# Side-chain replacements in a nanobody against GroES

The target was the co-chaperonin GroES.

Target sequence: MQNLKPLGDRVVIEPSPKEKQTKSGIVIPDTAEGKPMEGKIIAIGPGRLNEKGERVPMSVKVGDIVLFKKYGPEEFESEGVKYLVAEEGDLIAVVS

Starting nanobody, numbered sequentially rather than by an antibody scheme: EVQLVESGGGLVQAGGSLRLSCVASGITIDSYTMAWYRQPPGNERDWVATISDGSIKYADSVKGRFTVSRDNAKNTLYLQMNSLEPEDTATYYCWDMFYQIWGQGTLVTVSS

Computed backbone of the complex, before any changes:
């Protein structure tokens, strides 16, 4: 299995299986931008740089379950496994 | 806790068949991305096959000989290995993407 290291404020997400979303207790409504999706953060970047060249801490950590925008993430595949790479701005909420 | 436990390994003659099992506990496996890997003696771990929702992919070296399946009622992932060759000798591991956990492995030895 490849060990991805996202850059900047990017995160790597494993999307939750469809059937697991009913157990979270969160109702995911349809929106004009498409339905939000749920997944687990499996890697995070070091954070974006601000105007002073300082790293801004990430608002999420590995292991967090998050809701995220359907259209934001980029998909890639290795060894039959699909990963999503998103920017922090594509994340909506942490689902504890 | 989430655990994966492989079983079904053993000694088998070339040309033979063997079915490996990976029993999961702490999760329901029916939609998760899971994979089989193997580690030949003295070598690195190699990818064998991946099952996800609606898709099964195989390494070229095992296509047509190995089949992955799931039994949701038993919460078990299977690897059916047919037409085994001595080069298939390895410790076989089950892996789950969402929790990023490995089983402890089951040894398969294929004699010529």

All structures and outcomes described here were predicted by a model, and none was measured in an experiment.

## The three CDR loops

The first variant carried Phe98→Tyr in the binder's CDR3. The starting design had no reliable placement on the target, so Phe98 had no known partners. The predicted effect on binding was essentially nil. The variant could not be placed reliably either, which left the role of this position open, and the starting design remained the running best.

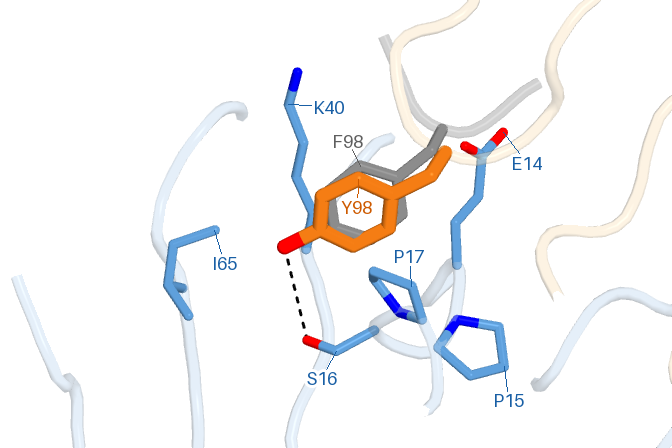
Phe98→Tyr near the target's Glu14, Pro17 and Lys40, with the old side chain gray, the new one orange and target residues blue, as in all the close-ups. The close-ups each come from a single predicted structure, whose polar contacts are dashed; the text counts only contacts that most of the models share.

Tyr32→Lys exchanged a CDR1 ring, also without assignable contacts, for a flexible positive side chain. The prediction was that it made no real difference to binding. The binder's position stayed uncertain, and the replacement was not kept.

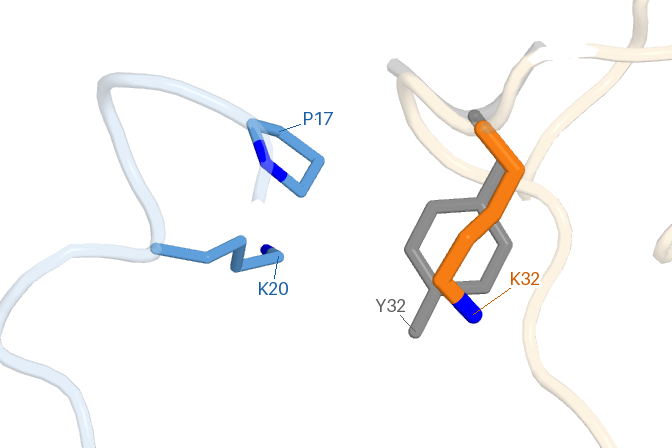
Tyr32→Lys with the target's Pro17 and Lys20.

Asp53→Tyr replaced a CDR2 acid whose partners were likewise unknown. Modelled engagement of the target improved, and this variant became the running best. The binder now had a well-defined position, with Tyr53 lying against the target's Pro17 and Glu19 and hydrogen bonding to Glu19. Aromatic rings pack well on proline, and removing a negative charge near a glutamate may also have helped.

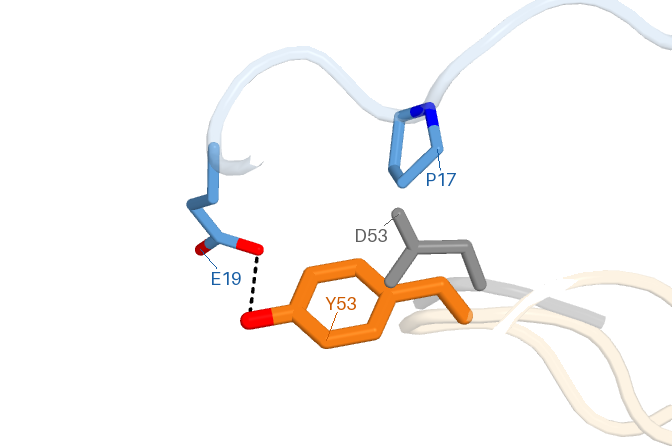
Asp53→Tyr with the target's Pro17 and Glu19, the old binder overlaid on the new pose.

## Around the target's Glu14, Pro17 and Val81

Thr33→Arg altered a CDR1 residue that touched the target's Val81 and hydrogen bonded to its Glu14 through both side chain and backbone. This binder was predicted to fall far short of the running best. It no longer had a dependable placement. Arginine can pair with glutamate, but its length probably did not suit a spot where threonine already reached both partners.

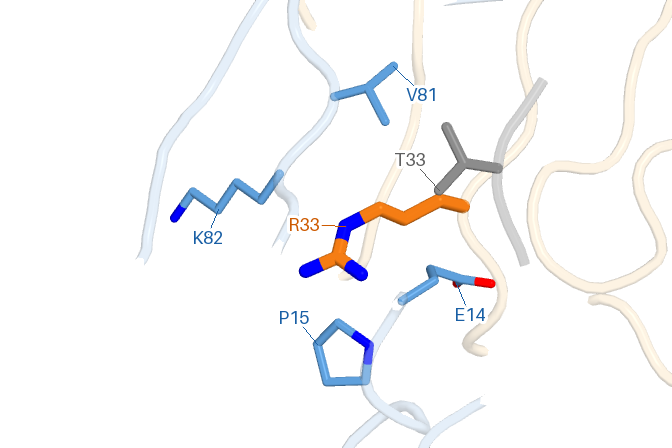
Thr33→Arg with the target's Glu14, Val81 and Lys82.

Met97→Phe changed a CDR3 residue resting on the target's Glu14, Ile42, Val81 and Tyr83. The binder was expected to bind more tightly, and Phe97 was carried forward. The ring kept those partners and also reached the target's Leu4, although the binder's Thr50 lost touch with Val81. A broad, rigid side chain probably covered this largely hydrophobic patch more fully than methionine had.

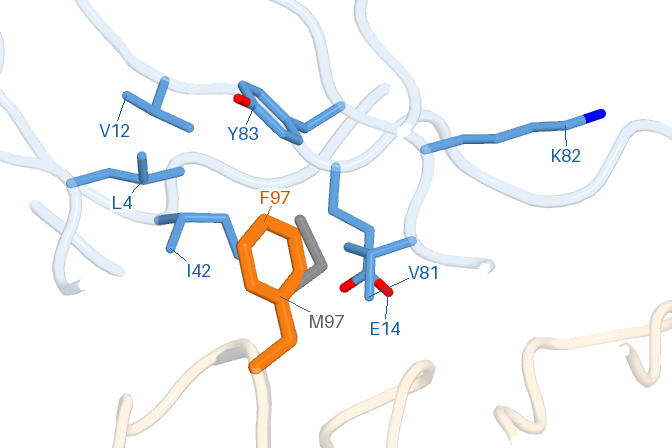
Met97→Phe among the target's Leu4, Glu14, Ile42, Val81 and Tyr83.

Tyr53→Phe removed the hydroxyl from the CDR2 ring that packed on the target's Pro17 and Glu19 and hydrogen bonded to the latter. The computed effect on binding was unfavorable, so tyrosine stayed. Phe53 still met Pro17 and now touched the target's Lys20, but the hydrogen bond was gone. This suggested that the hydroxyl contributed something beyond the ring's packing.

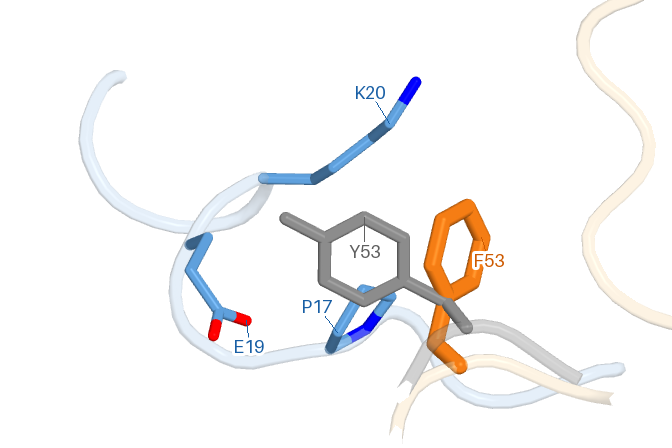
Tyr53→Phe with the target's Pro17, Glu19 and Lys20.

Thr33→Asn put a small amide in place of the threonine that bonded to the target's Glu14 and leaned on its Val81. The prediction called for a large loss of binding. As with arginine, the binder could not be placed with confidence. Asparagine can donate hydrogen bonds, so polarity alone seemed insufficient, and threonine's compact, branched shape probably mattered too.

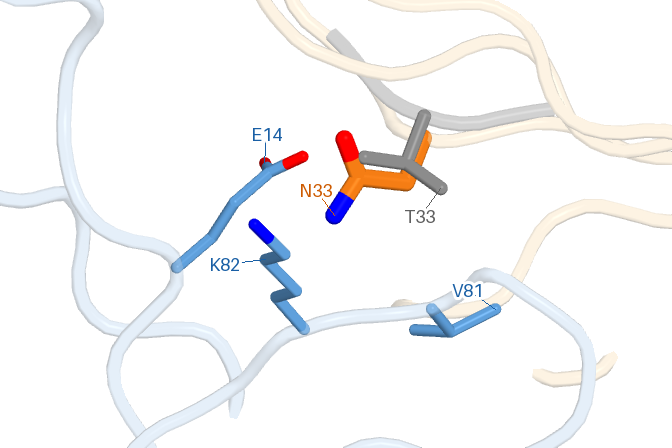
Thr33→Asn with the target's Glu14, Val81 and Lys82, the variant overlaid on the earlier design's pose.

Thr50→Val, in CDR2, swapped a hydroxyl for a methyl group while preserving shape. Thr50 had hydrogen bonded to the backbone of the target's Glu79 and packed against its Gly80. Predicted engagement dropped sharply relative to the running best. Val50 touched Gly80 and Val81 but could not make the hydrogen bond. The binder's Trp47 also lost its bond to the Glu79 backbone, and its Asp30 lost a backbone bond to the target's Lys40. The hydroxyl probably helped seat the binder on this target loop.

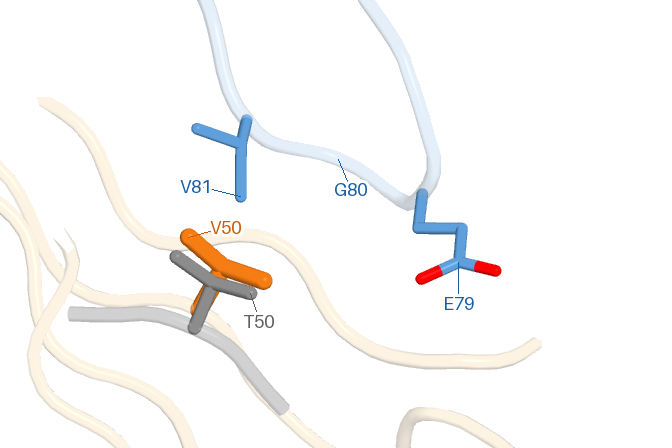
Thr50→Val beside the target's Glu79, Gly80 and Val81.

## The target's Lys40 and the loop at Glu79

Ile29→Glu introduced an acid in CDR1, where isoleucine had only grazed the target's Lys40 and Gly63. The variant was predicted to outbind the running best and took its place. Glu29 formed a salt bridge with Lys40, while the binder's Tyr32 stopped packing on that lysine. A charge pair was probably a better use of the position than a hydrophobic group with little to touch.

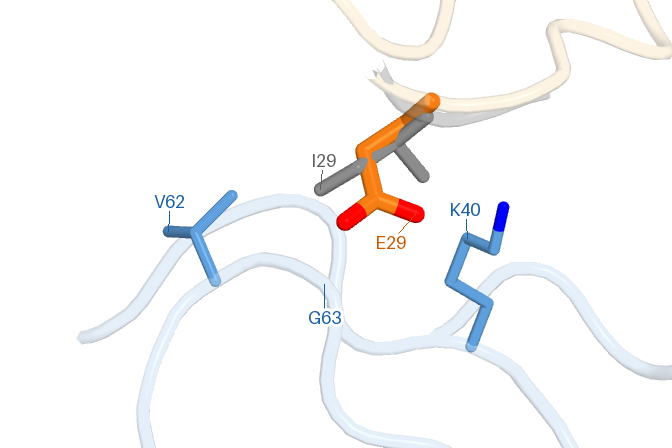
Ile29→Glu with the target's Lys40, Val62 and Gly63.

Phe98→Thr shrank a CDR3 side chain that now lay across the target's Lys40, Ile42, Val62 and Gly63. The binder was expected to bind much less tightly. Thr98 still touched Lys40 and gained a hydrogen bond to the target's Glu14, but it missed the rest of the patch, and the binder's Asp30 lost its backbone bond to Lys40. The new polar contact apparently could not make up for the ring's nonpolar coverage.

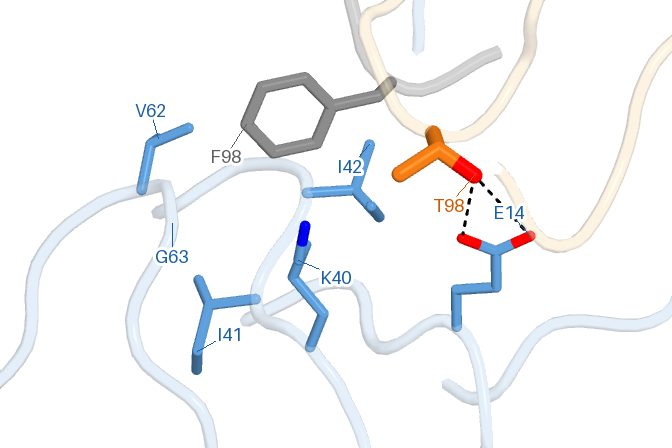
Phe98→Thr with the target's Glu14, Lys40, Ile42, Val62 and Gly63.

Thr33→His placed an imidazole ring where threonine hydrogen bonded to the target's Glu14 and packed on its Val81. The modelled effect on binding was strongly unfavorable. Again no trustworthy placement emerged. Arginine, asparagine and histidine are all larger than threonine and lack its branch next to the backbone, so a close steric fit was a plausible common explanation.

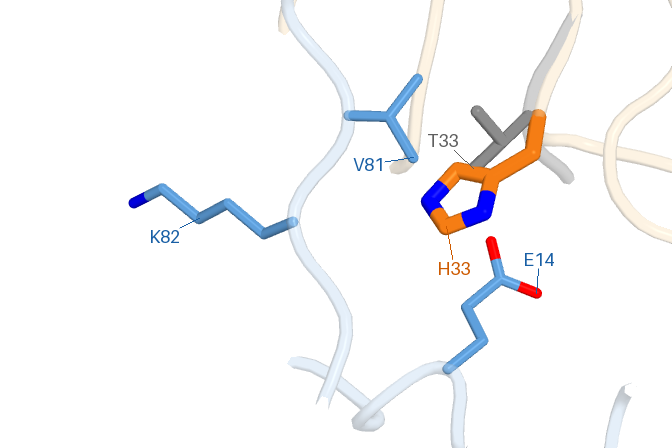
Thr33→His with the target's Glu14, Val81 and Lys82, the variant overlaid on the earlier design's pose.

Thr50→Tyr offered a hydroxyl on a much longer side chain, at the position that bonded to the target's Glu79 backbone and touched its Gly80. The prediction was a steep reduction in binding. Tyr50 kept only the Gly80 contact. The binder's framework residue Tyr37 lost its contacts with the target's Met1 and traded a bond to the Glu79 side chain for one to its backbone. The binder's Trp47 and Tyr32 gained packing on the target's Gly80 and Lys40, respectively. The ring's bulk had probably shifted the surrounding interface while carrying its hydroxyl out of bonding position.

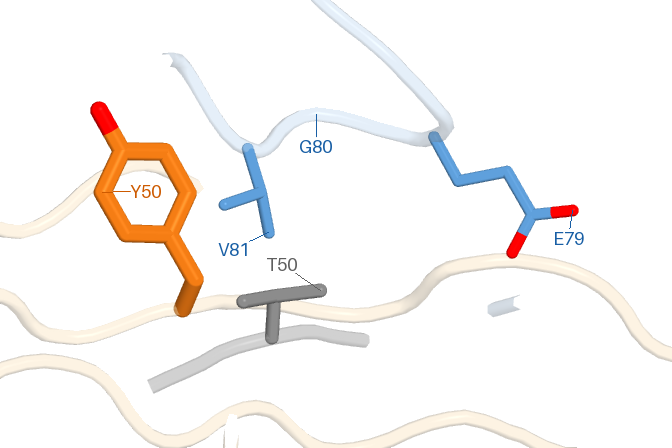
Thr50→Tyr beside the target's Glu79, Gly80 and Val81.

## CDR2 and CDR3 on either side of the target's Glu14

Tyr53→Asp restored the starting residue at a position that, in the current running best, packed on the target's Glu14, Pro17 and Lys20. This binder was predicted to underperform the running best. Asp53 reached only Pro17, and the binder's Gln100 lost contact with the target's Asn3. Together with the phenylalanine variant, this suggested that the site favored both a ring and its hydroxyl.

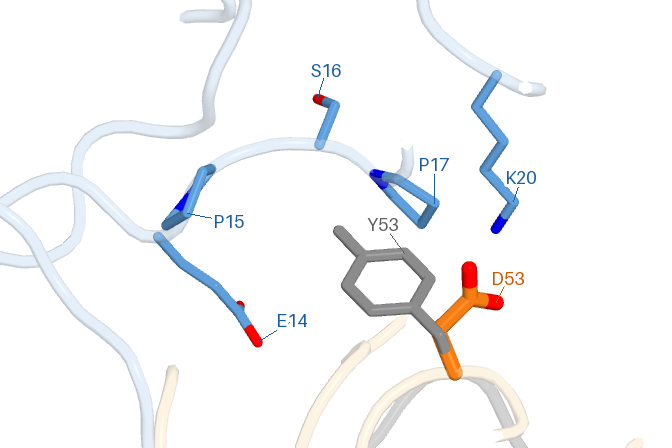
Tyr53→Asp with the target's Glu14, Pro17 and Lys20.

Ser52→Gln lengthened a CDR2 residue that had only brushed the target's Glu14. Tighter binding was expected, and the variant became the running best. Gln52 packed against the target's Lys82 and hydrogen bonded to its backbone. The binder's Thr50 regained contact with Val81, while its Phe97 lost contact with Glu14. Glutamine's length probably let it reach a strand backbone that serine could not.

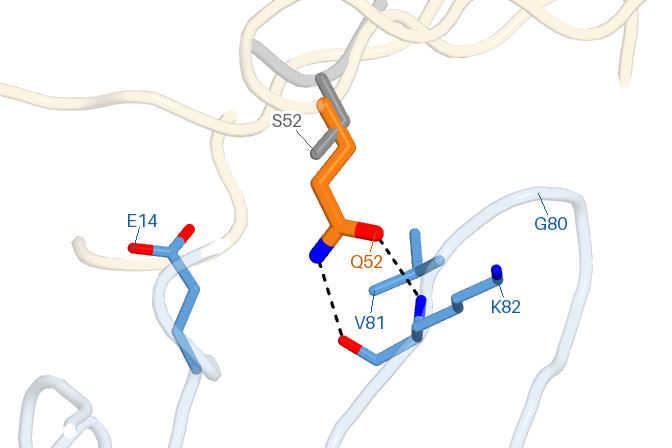
Ser52→Gln with the target's Glu14, Val81 and Lys82.

Gln52→Glu gave a negative charge to the side chain holding the target's Lys82, with little change in shape. The computed effect on binding was unfavorable, and glutamine was retained. Glu52 kept the packing and the backbone bond, but its charge sat close to the target's Glu14, and the binder's Thr50 again lost Val81. Repulsion was the likely cost, as no salt bridge formed with the nearby lysine to offset it.

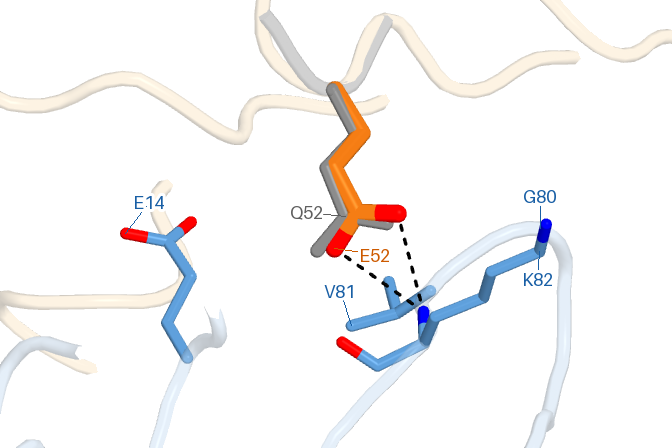
Gln52→Glu with the target's Glu14, Val81 and Lys82.

Phe98→Asp put an acid in place of the ring covering the target's Lys40, Ile42, Val62 and Gly63. Binding was predicted to weaken greatly. Asp98 formed a salt bridge with Lys40, but the binder's Glu29 lost its own, and the new charge lay near the target's Glu14. Packing shifted elsewhere too, with the binder's Tyr53 and Trp95 losing contacts and its Tyr32, Phe97 and Gln100 gaining others. As with threonine, uncovering the hydrophobic patch was probably the main problem, here compounded by repulsion.

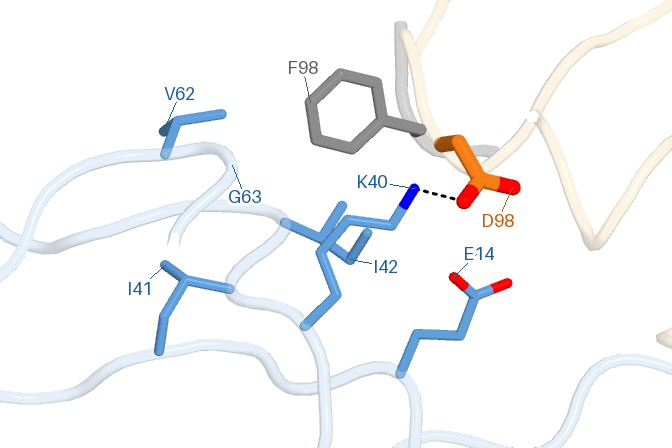
Phe98→Asp with the target's Glu14, Lys40, Ile42, Val62 and Gly63.

Thr50→Asn tested an amide where threonine bonded to the target's Glu79 backbone and packed on its Gly80 and Val81. Modelled engagement was reduced relative to the running best, which stayed unchanged. Asn50 kept these contacts and added a bond to the Gly80 backbone. The binder's Lys57 also bonded to that backbone, and its Gln52 gained packing on Val81 while its Trp95 lost it. The contacts did not clearly explain the decline. Keeping the Glu79 bond may have been why it was milder than with valine or tyrosine.

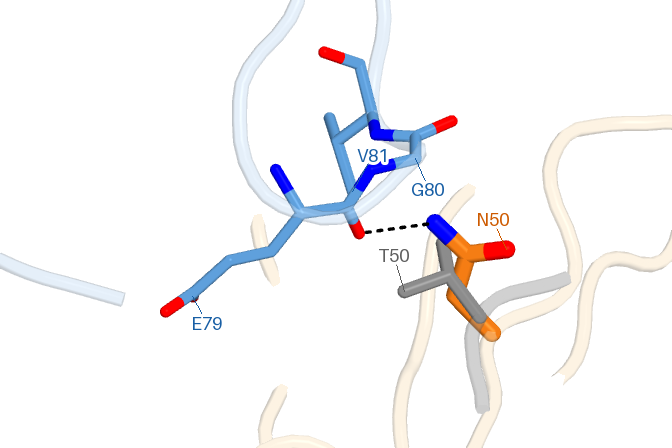
Thr50→Asn beside the target's Glu79, Gly80 and Val81.

## The whole interface

The best design overall combined Ile29→Glu, Ser52→Gln, Asp53→Tyr and Met97→Phe. It was predicted to bind far better than the starting nanobody, with a confidently modelled interface.

Final sequence: EVQLVESGGGLVQAGGSLRLSCVASGITEDSYTMAWYRQPPGNERDWVATIQYGSIKYADSVKGRFTVSRDNAKNTLYLQMNSLEPEDTATYYCWDFFYQIWGQGTLVTVSS

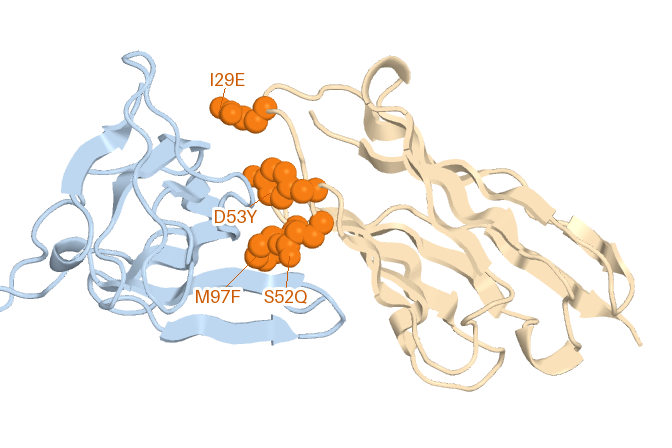
The final complex, with the target pale blue, the binder pale orange and side chains that differ from the start shown as orange spheres.

On this face of GroES, the predictions favored aromatic coverage of the hydrophobic surface around the target's Ile42. The binder's Phe97 covered the side toward Leu4, Val81 and Tyr83, and its Phe98 the side toward Lys40, Val62 and Gly63. They also favored threonine at binder positions 33 and 50, where a short hydroxyl-bearing side chain could bond to the target's Glu14 and Glu79 backbone, respectively, while packing on Val81.

Around that center, the predictions favored an acid at binder position 29 for the target's Lys40 and a neutral glutamine at 52 for its Lys82 backbone. At 53 they favored tyrosine, which in the final model packed on the target's Glu14, Ser16 and Pro17 and hydrogen bonded to Glu14. The binder's Asp30, Tyr37, Trp47, Lys57, Trp95 and Gln100 also made contacts, including a salt bridge from Lys57 to the target's Glu77, but none of them was varied.

The predictions disfavored larger side chains at binder positions 33 and 50, loss of the hydroxyl at 50 or 53, small polar residues at 98, and negative charge near the target's Glu14. An added hydrogen bond or salt bridge was not enough when it came at the expense of existing packing.